# Reading a minibinder interface on coenzyme PQQ synthesis protein D

Target, coenzyme PQQ synthesis protein D from Terasakiella: MVWRKTLENSPIRLNDSPAINPVYVFRWEESQQAHMLLYPEGLIKLNGPAGHIMNLIDGKRTVEDIVQALKDQFDAGDELGDDVYAFMETALDKGWIKV

Starting minibinder, 86 residues: PSFSKFAEAEIDKNLEKYDPTVRKRVLLYRGLAELEKARGGKNREKIEKLIEEIRDLLLNEDDMEKFEKKLDRAKKEAEKVIEEQQ

Predicted complex (target, then binder):
Amino acid sequence: MVWRKTLENSPIRLNDSPAINPVYVFRWEESQQAHMLLYPEGLIKLNGPAGHIMNLIDGKRTVEDIVQALKDQFDAGDELGDDVYAFMETALDKGWIKV
Amino acid sequence: PSFSKFAEAEIDKNLEKYDPTVRKRVLLYRGLAELEKARGGKNREKIEKLIEEIRDLLLNEDDMEKFEKKLDRAKKEAEKVIEEQQ
Repeated sequence: MVWRKTLENSPIRLNDSPAINPVYVFRWEESQQAHMLLYPEGLIKLNGPAGHIMNLIDGKRTVEDIVQALKDQFDAGDELGDDVYAFMETALDKGWIKV
Repeated sequence: PSFSKFAEAEIDKNLEKYDPTVRKRVLLYRGLAELEKARGGKNREKIEKLIEEIRDLLLNEDDMEKFEKKLDRAKKEAEKVIEEQQ
């Protein structure tokens, strides 16, 4: 409920199809057991949930598709959408993703 | 299965705490950004080929030994191309 209401007043819409900003290399680093975004000045280490979200960001899935896929994968309730939305807002503000 | 409520990310410019492979990938990407600045001129085709090779290495090479060999080759060629432009 809350995450859908929040999206109504957000730069990120349910029907947006976010993509990773091509200035970053997104990959799983086996040695670190973590997903990372690499860029010239350093790296961004993602925790498990952030990595799962970013792994579904492909310029093709809508925000709604991404939330539903994660809900199905983790057998999670509607509160998962709040977490996904909050992370996506941060990622957009930081320039990690584009809509 | 559980999904942690809090997706988080750590921005880290201090590479000392990461293993050599991770550090080398970031340093290689830094070199890629410098090569992109050097586009144009008579070495344009060589520079574009190097950019493509380095990006592919960053994205796709998970084997540490192969990564090191390809990195060494790419660094040597980049040094040569830069020397030829001077």

The site spans a helical region of the target around Pro49, Phe74 and Phe87, a strand from Leu43 to Leu46, and a sheet face bearing Val25, Arg27, Glu29 and Leu38. The binder meets these with its N-terminal loop, a short strand and two helices, respectively.

All structures and binding effects here come from computed models, not measurements. Each step makes substitutions in the current lead, the best binder so far, and is judged against it.

## The first helix and the paired strand

Step 1, V26H, is flagged as probably neutral for affinity. In the binder's first helix, Val26 rests on target Gly42 and Leu43. Histidine keeps that packing and hydrogen-bonds to the backbone of target Tyr39, Pro40 and Gly42, while binder Arg30 loses its bond to Pro40. The polar gains and losses may cancel, and valine stays.

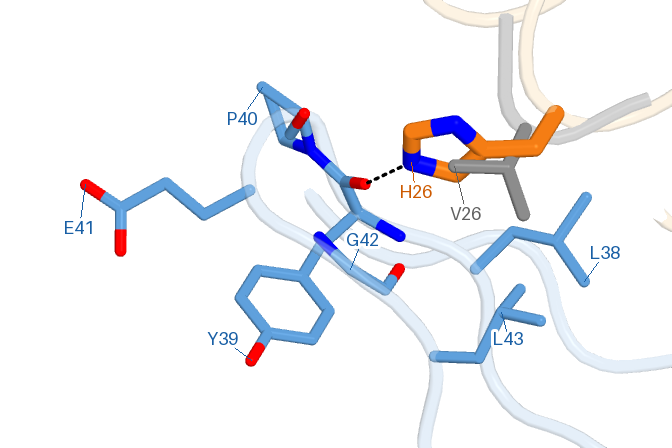
V26H beside target Leu38 through Leu43, with the old side chain gray, the new one orange and target residues blue. These views use one predicted model apiece and draw its polar contacts as dashes; a bond that most other predictions lack is treated as absent in the text.

Step 2, A9K/I11L/D12W/D19N, is likely a setback. In the lead, strand residues Ala9 and Ile11 lie against target Trp96, Asp12 pairs with the backbone of target Leu43, and loop residue Asp19 hydrogen-bonds to target Ser31 and Gln32. The variant cannot be placed reliably, so no single substitution can be blamed. None is kept.

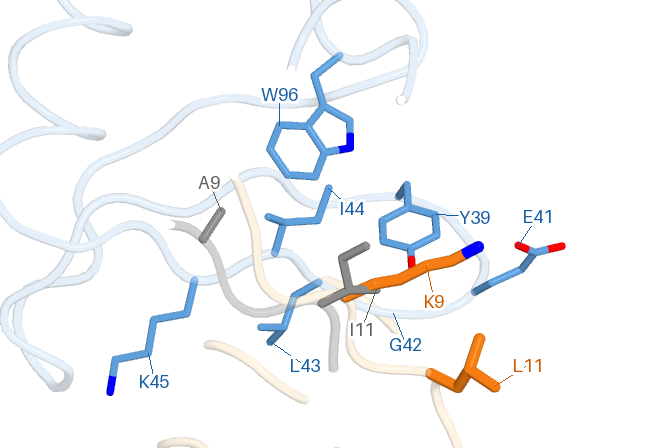
A9K and I11L, laid onto the earlier pose, near target Tyr39, Glu41 through Lys45, and Trp96.

With R25E in place at step 3, the binder is predicted to fall far behind the current lead. Its first-helix Arg25 packs against target Arg27 and Leu38 and forms a salt bridge with target Glu29. Glutamate would remove the like-charge pairing with Arg27 but create another with Glu29. No dependable pose emerges, and arginine stays.

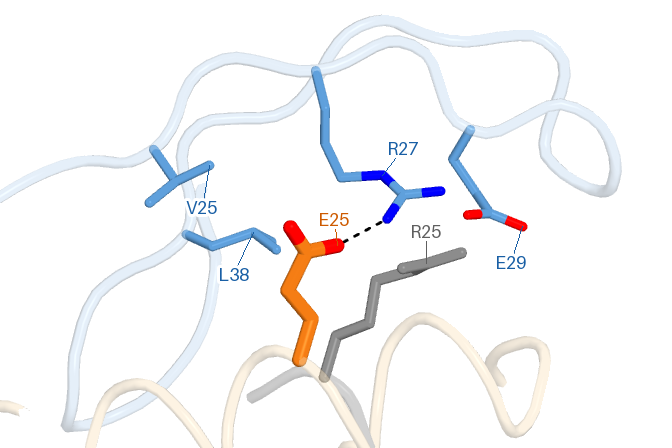
R25E with target Val25, Arg27, Glu29 and Leu38.

## The N-terminal loop and the polar contacts beyond it

Step 4 introduces S4F, and predicted binding improves. The binder's loop residue Ser4 touches only target Pro49, whereas phenylalanine also reaches His52, Ile53, Leu70, Phe74, Leu80 and Val84. Binder Phe3 gives up target Ile53 and Leu80, and binder Ser2 gains a hydrogen bond to target Asp83. Burying a ring in this largely hydrophobic pocket plausibly explains the gain. The variant becomes the current lead.

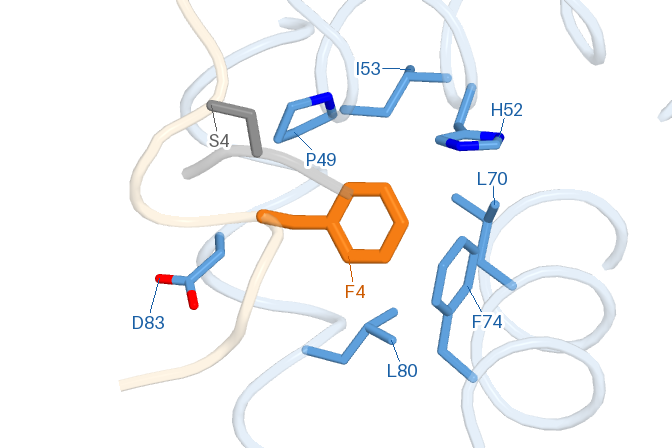
S4F among target Pro49, His52, Ile53, Leu70, Phe74, Leu80 and Asp83, with the old binder laid onto the new pose.

Step 5 applies R25E to this lead and is flagged for a large possible loss of affinity. Binder Arg25 again has its packing and its salt bridge to target Glu29, and the glutamate variant again lacks a reliable pose. The new ring at position 4 apparently cannot compensate, and R25E is dropped.

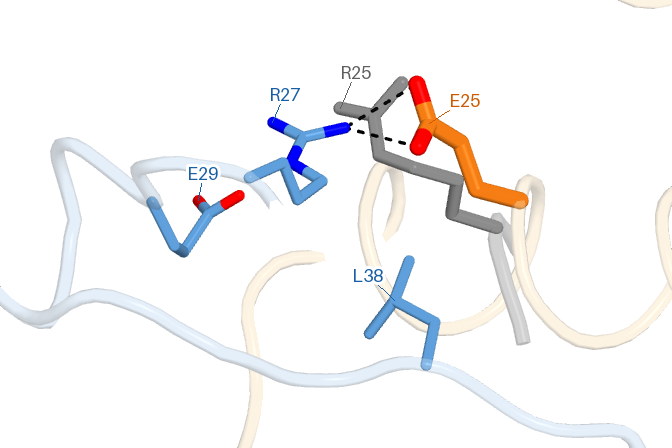
R25E beside target Arg27, Glu29 and Leu38.

Step 6, E8D, is likely a wash. Either acid at this binder loop position bonds to target Asn47 through its main chain, which may be why side-chain length matters little. Binder Ala9 and Ile11 add packing on target Leu46 and Ile44, without evident benefit. Glu8 remains.

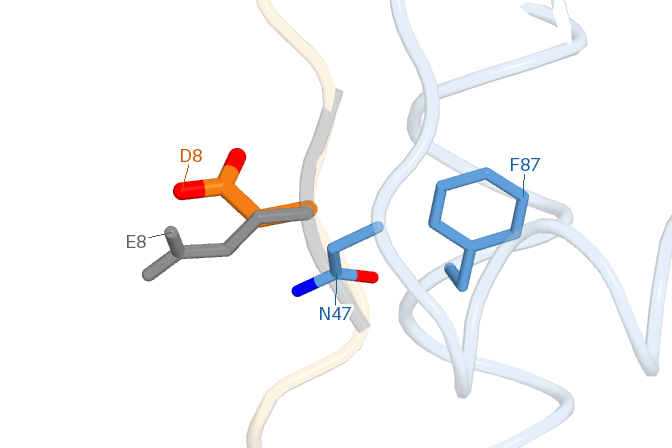
E8D with target Asn47 and Phe87.

Carrying D12W at step 7, the binder is expected to underperform the current lead by a wide margin. Tryptophan preserves the strand's backbone bond to target Leu43 and adds packing on target Gln32, Leu43 and Lys45. Amid other shifts, however, binder Ile11 leaves target Trp96, Lys13 leaves Glu41, and Tyr18 leaves Gln32. The bulky ring may unsettle its neighbours, and it removes a negative charge near target Lys45. Asp12 stays.

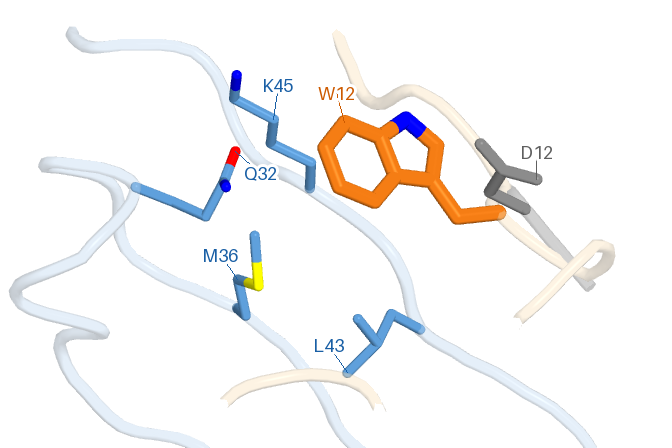
D12W against target Gln32, Met36, Leu43 and Lys45.

## The sheet face and its surroundings

Step 8 brings V22I/Y29L, both in the first helix, and modelled binding strengthens. Isoleucine packs on target Glu29 as valine did. Binder Tyr29 rests on target Val25 and Leu38 in the lead, while leucine also covers Tyr39 and Pro40. Elsewhere, binder Asp62 gains a salt bridge to target Arg27 and binder Arg25 loses its bridge to target Glu29. Better nonpolar fit is a reasonable inference, though this step cannot divide the credit. Both substitutions are carried forward.

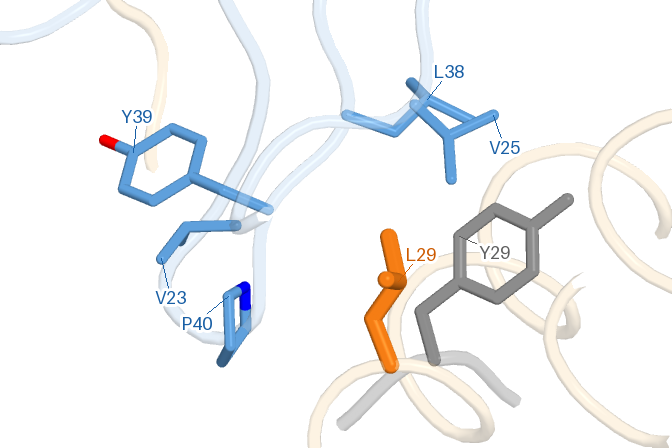
Y29L with target Val23, Val25, Leu38, Tyr39 and Pro40.

Step 9, D12Y, is flagged as a possible affinity loss. Tyrosine keeps the backbone pairing with target Leu43 and packs on Leu43 and Lys45, but binder Leu15 slips off target Gly42 and Leu43, and binder Val26 off Gly42. As with tryptophan, a ring here seems to gain local contact at its neighbours' expense. The lead keeps aspartate.

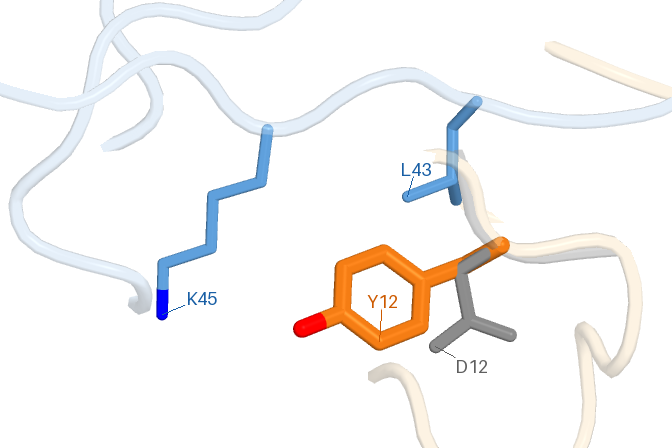
D12Y beside target Leu43 and Lys45.

Step 10, F6A, probably makes no real difference. This binder loop position bonds to target Asn47 through its backbone, which alanine does equally well, and the only loss is binder Phe3's contact with target Gly48. The ring appears dispensable, but the lead is unchanged.

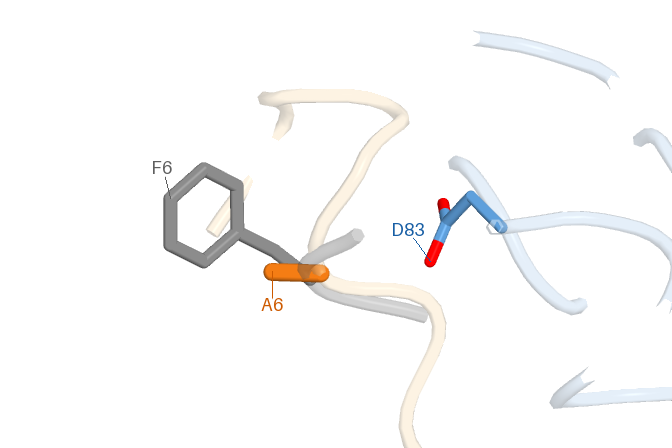
F6A shown with target Asp83.

With L58A at step 11, the binder is predicted to outperform the current lead. Leu58, in the binder's second helix, packs on target Val25, whereas alanine only grazes Val25 and Arg27. The contacts do not explain this gain, although relief of crowding is conceivable. Ala58 joins the lead.

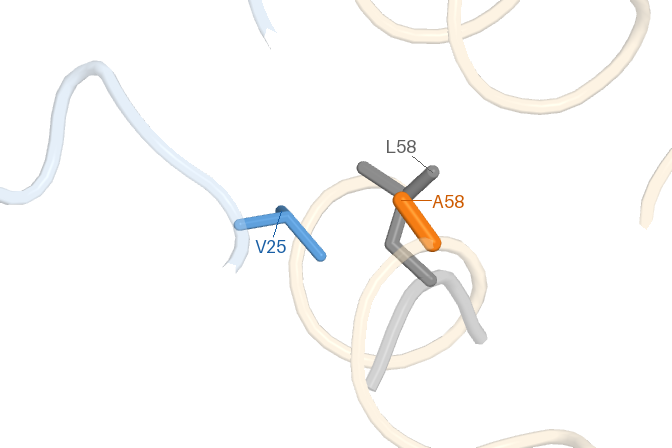
L58A next to target Val25.

Step 12 returns to R25E, and predicted binding deteriorates. Glutamate keeps the packing on target Leu38 but not on Arg27. Binder Arg55 loses its bond to the backbone of target Pro22, and binder Leu59 loses target Val25 and Arg27. Since this lead has no salt bridge from position 25, arginine probably offers more than charge pairing, perhaps a long side chain that helps seat both helices. It is retained.

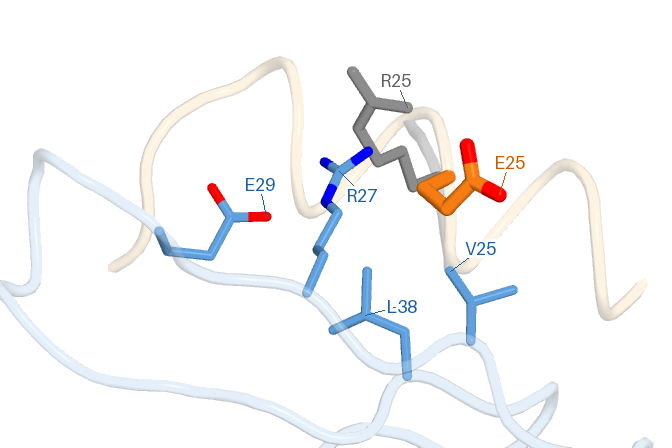
R25E amid target Val25, Arg27, Glu29 and Leu38.

## The loop and helices on either side of the strand

Step 13, F3R/I22F/R30K/A58E, is flagged for a large predicted drop in affinity. Binder Phe3 covers target Gly48, Pro49, His52 and Phe74, of which arginine keeps only Phe74. Binder Phe22 extends from target Glu29 to Gln32, Met36 and Leu43, while binder Tyr18 loses Met36. Lysine at binder position 30 lacks arginine's hydrogen bond to the target Pro40 backbone, and binder Glu58 finds no lasting partner. Any of these could contribute, and all are discarded.

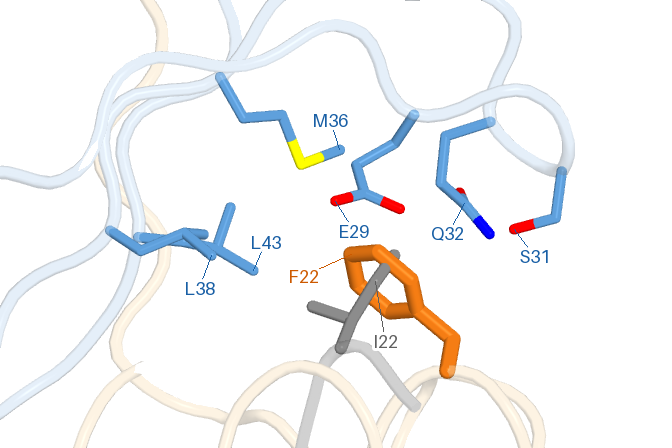
I22F with target Glu29, Ser31, Gln32, Met36, Leu38 and Leu43.

Step 14, A7E/R25E, is likely a severe setback. The binder's loop residue Ala7 nestles against target Pro49, Ala50 and Phe87, but glutamate merely brushes Asn47, and the loop rearranges. Binder Glu25 again holds only target Leu38. Both positions lose packing, so this step cannot apportion the damage, and the pair is rejected.

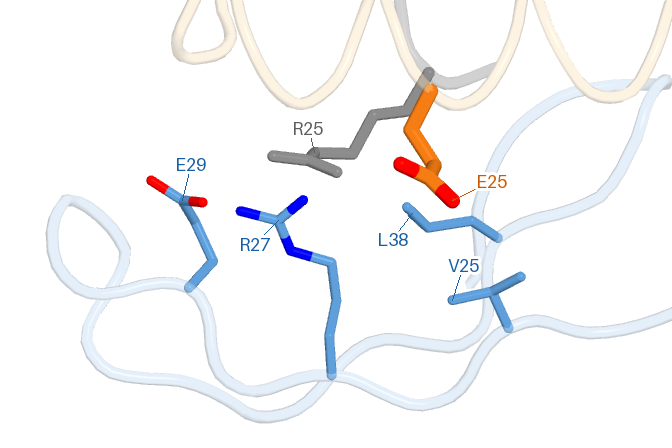
R25E near target Val25, Arg27, Glu29 and Leu38.

With A7E alone at step 15, the binder is also expected to trail the current lead badly. Glutamate again abandons alanine's nonpolar niche, and binder Phe3 shifts from target Gly48, Pro49 and His52 toward Leu80 and Asp83. A longer, charged side chain seems not to fit there, and it suffices for a large predicted loss. Ala7 stays.

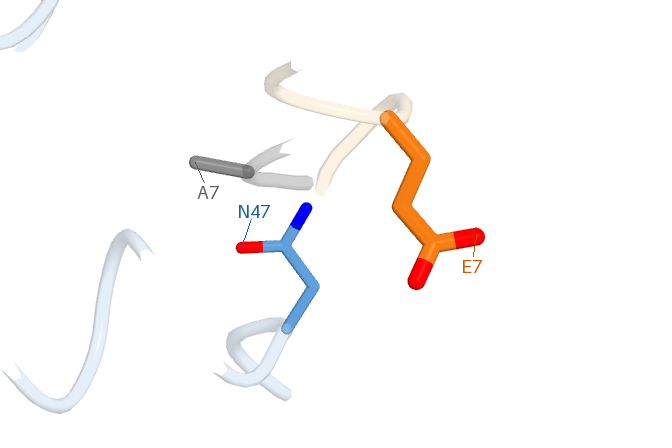
A7E beside target Asn47, with the old binder laid onto the new pose.

Step 16 makes the reversion L29Y, and computed binding weakens sharply. Tyrosine hydrogen-bonds to the backbone of target Pro22 and Val23 and packs on Val23, Val25, Tyr39 and Pro40, but lacks leucine's contact with Leu38. The contacts alone hardly explain so large an effect; the smaller aliphatic side chain may simply fit better. Leu29 is kept, and the result suggests that it contributed at step 8.

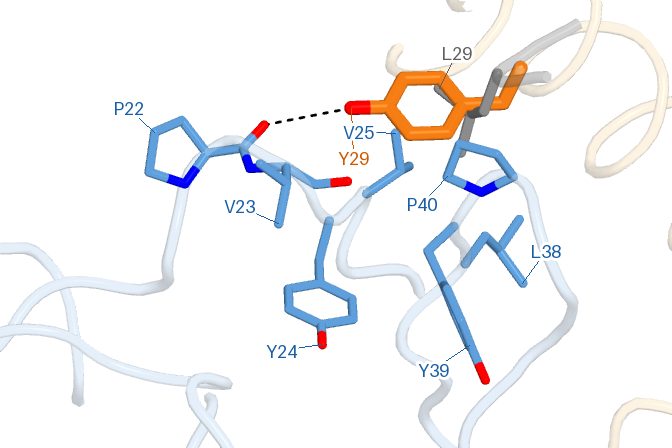
L29Y with target Pro22 through Val25 and Leu38 through Pro40.

Step 17, F3M/K5N/R25Y/D62A, is flagged for a steep possible loss of affinity. In the binder's loop, methionine gives up Phe3's packing and only skims target Pro49 and Asp83, while asparagine trades Lys5's contact with Asp83 for a backbone bond to target Asn47. Binder Tyr25 packs on target Leu38 but not Arg27, and binder Ala62 forfeits the salt bridge to Arg27. Weakening both sides of the interface may explain the result, though no substitution is isolated. None is adopted.

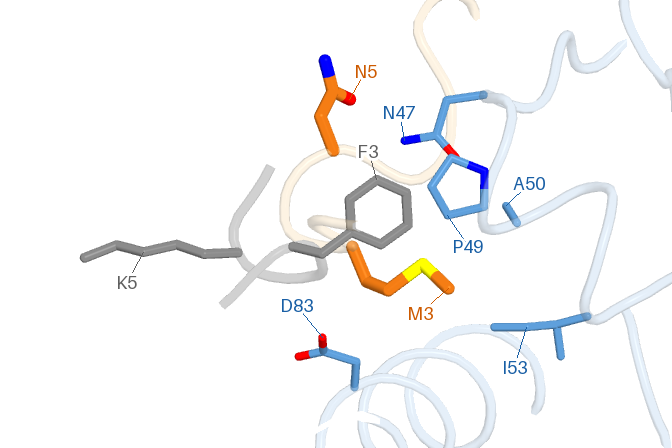
F3M and K5N near target Asn47, Pro49, Ala50, Ile53 and Asp83, with the old binder laid onto the new pose.

Step 18, P1A/K5G/F6I/L59A, is likely an improvement. Binder Pro1 has no stable partner and Lys5 packs on target Asp83; their replacements touch the target only lightly. Binder Ile6 preserves the backbone bond to target Asn47, and second-helix Ala59 keeps leucine's packing on target Val25 and backbone bond to Arg27. Binder Arg25 regains its salt bridge to target Glu29, while binder Phe3 leaves target Gly48, Pro49 and His52. The contacts single out no clear cause, and all four substitutions are carried forward.

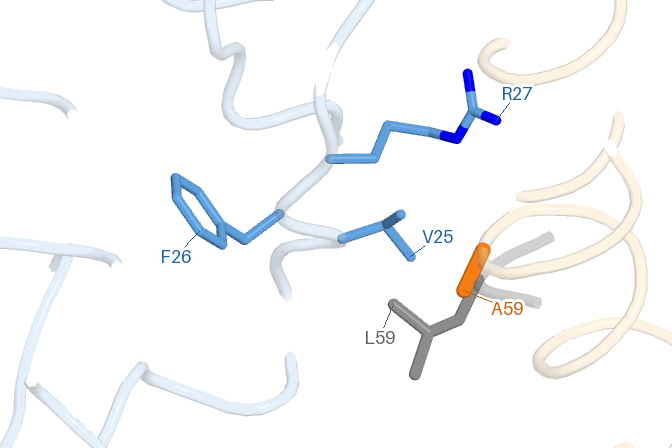
L59A with target Val25, Phe26 and Arg27.

## The interface as a whole

The best design overall combines P1A/S4F/K5G/F6I/V22I/Y29L/L58A/L59A. It has a confidently modelled interface and is predicted to bind far better than the starting minibinder.

Its sequence is: ASFFGIAEAEIDKNLEKYDPTIRKRVLLLRGLAELEKARGGKNREKIEKLIEEIRDLAANEDDMEKFEKKLDRAKKEAEKVIEEQQ

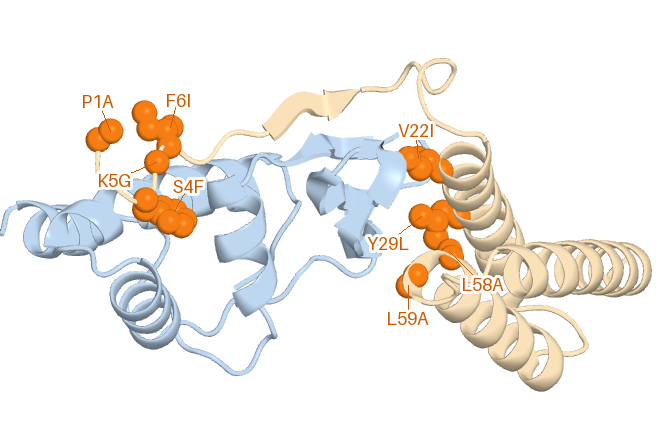
The final complex, with the target pale blue, the binder pale orange and side chains that differ from the start as orange spheres.

In the target's helical region, the predictions favor phenylalanine at binder position 4, filling the pocket around Ile53, Leu70, Phe74 and Leu80. They favor a small nonpolar residue at position 7, against target Pro49, Ala50 and Phe87, where glutamate is costly.

Binder positions 6, 8, 10 and 12 engage target Asn47, Lys45 and Leu43 through the backbone, with Ala9 and Ile11 resting on target Trp96. Positions 6 and 8 appear tolerant, but at 12 the predictions prefer aspartate to either aromatic tried.

On the sheet face, they favor arginine over glutamate at binder position 25, despite the nearby target Arg27, and leucine over tyrosine at 29, against target Val25, Leu38, Tyr39 and Pro40. Alanine is preferred to leucine at 58 and appears sufficient at 59. The salt bridge from binder Asp62 to target Arg27 persists in the best design, though it is never tested alone. Above all, the predictions favor matching side-chain size to each site, and avoiding extra bulk or hydrogen bonds that come at the expense of existing contacts.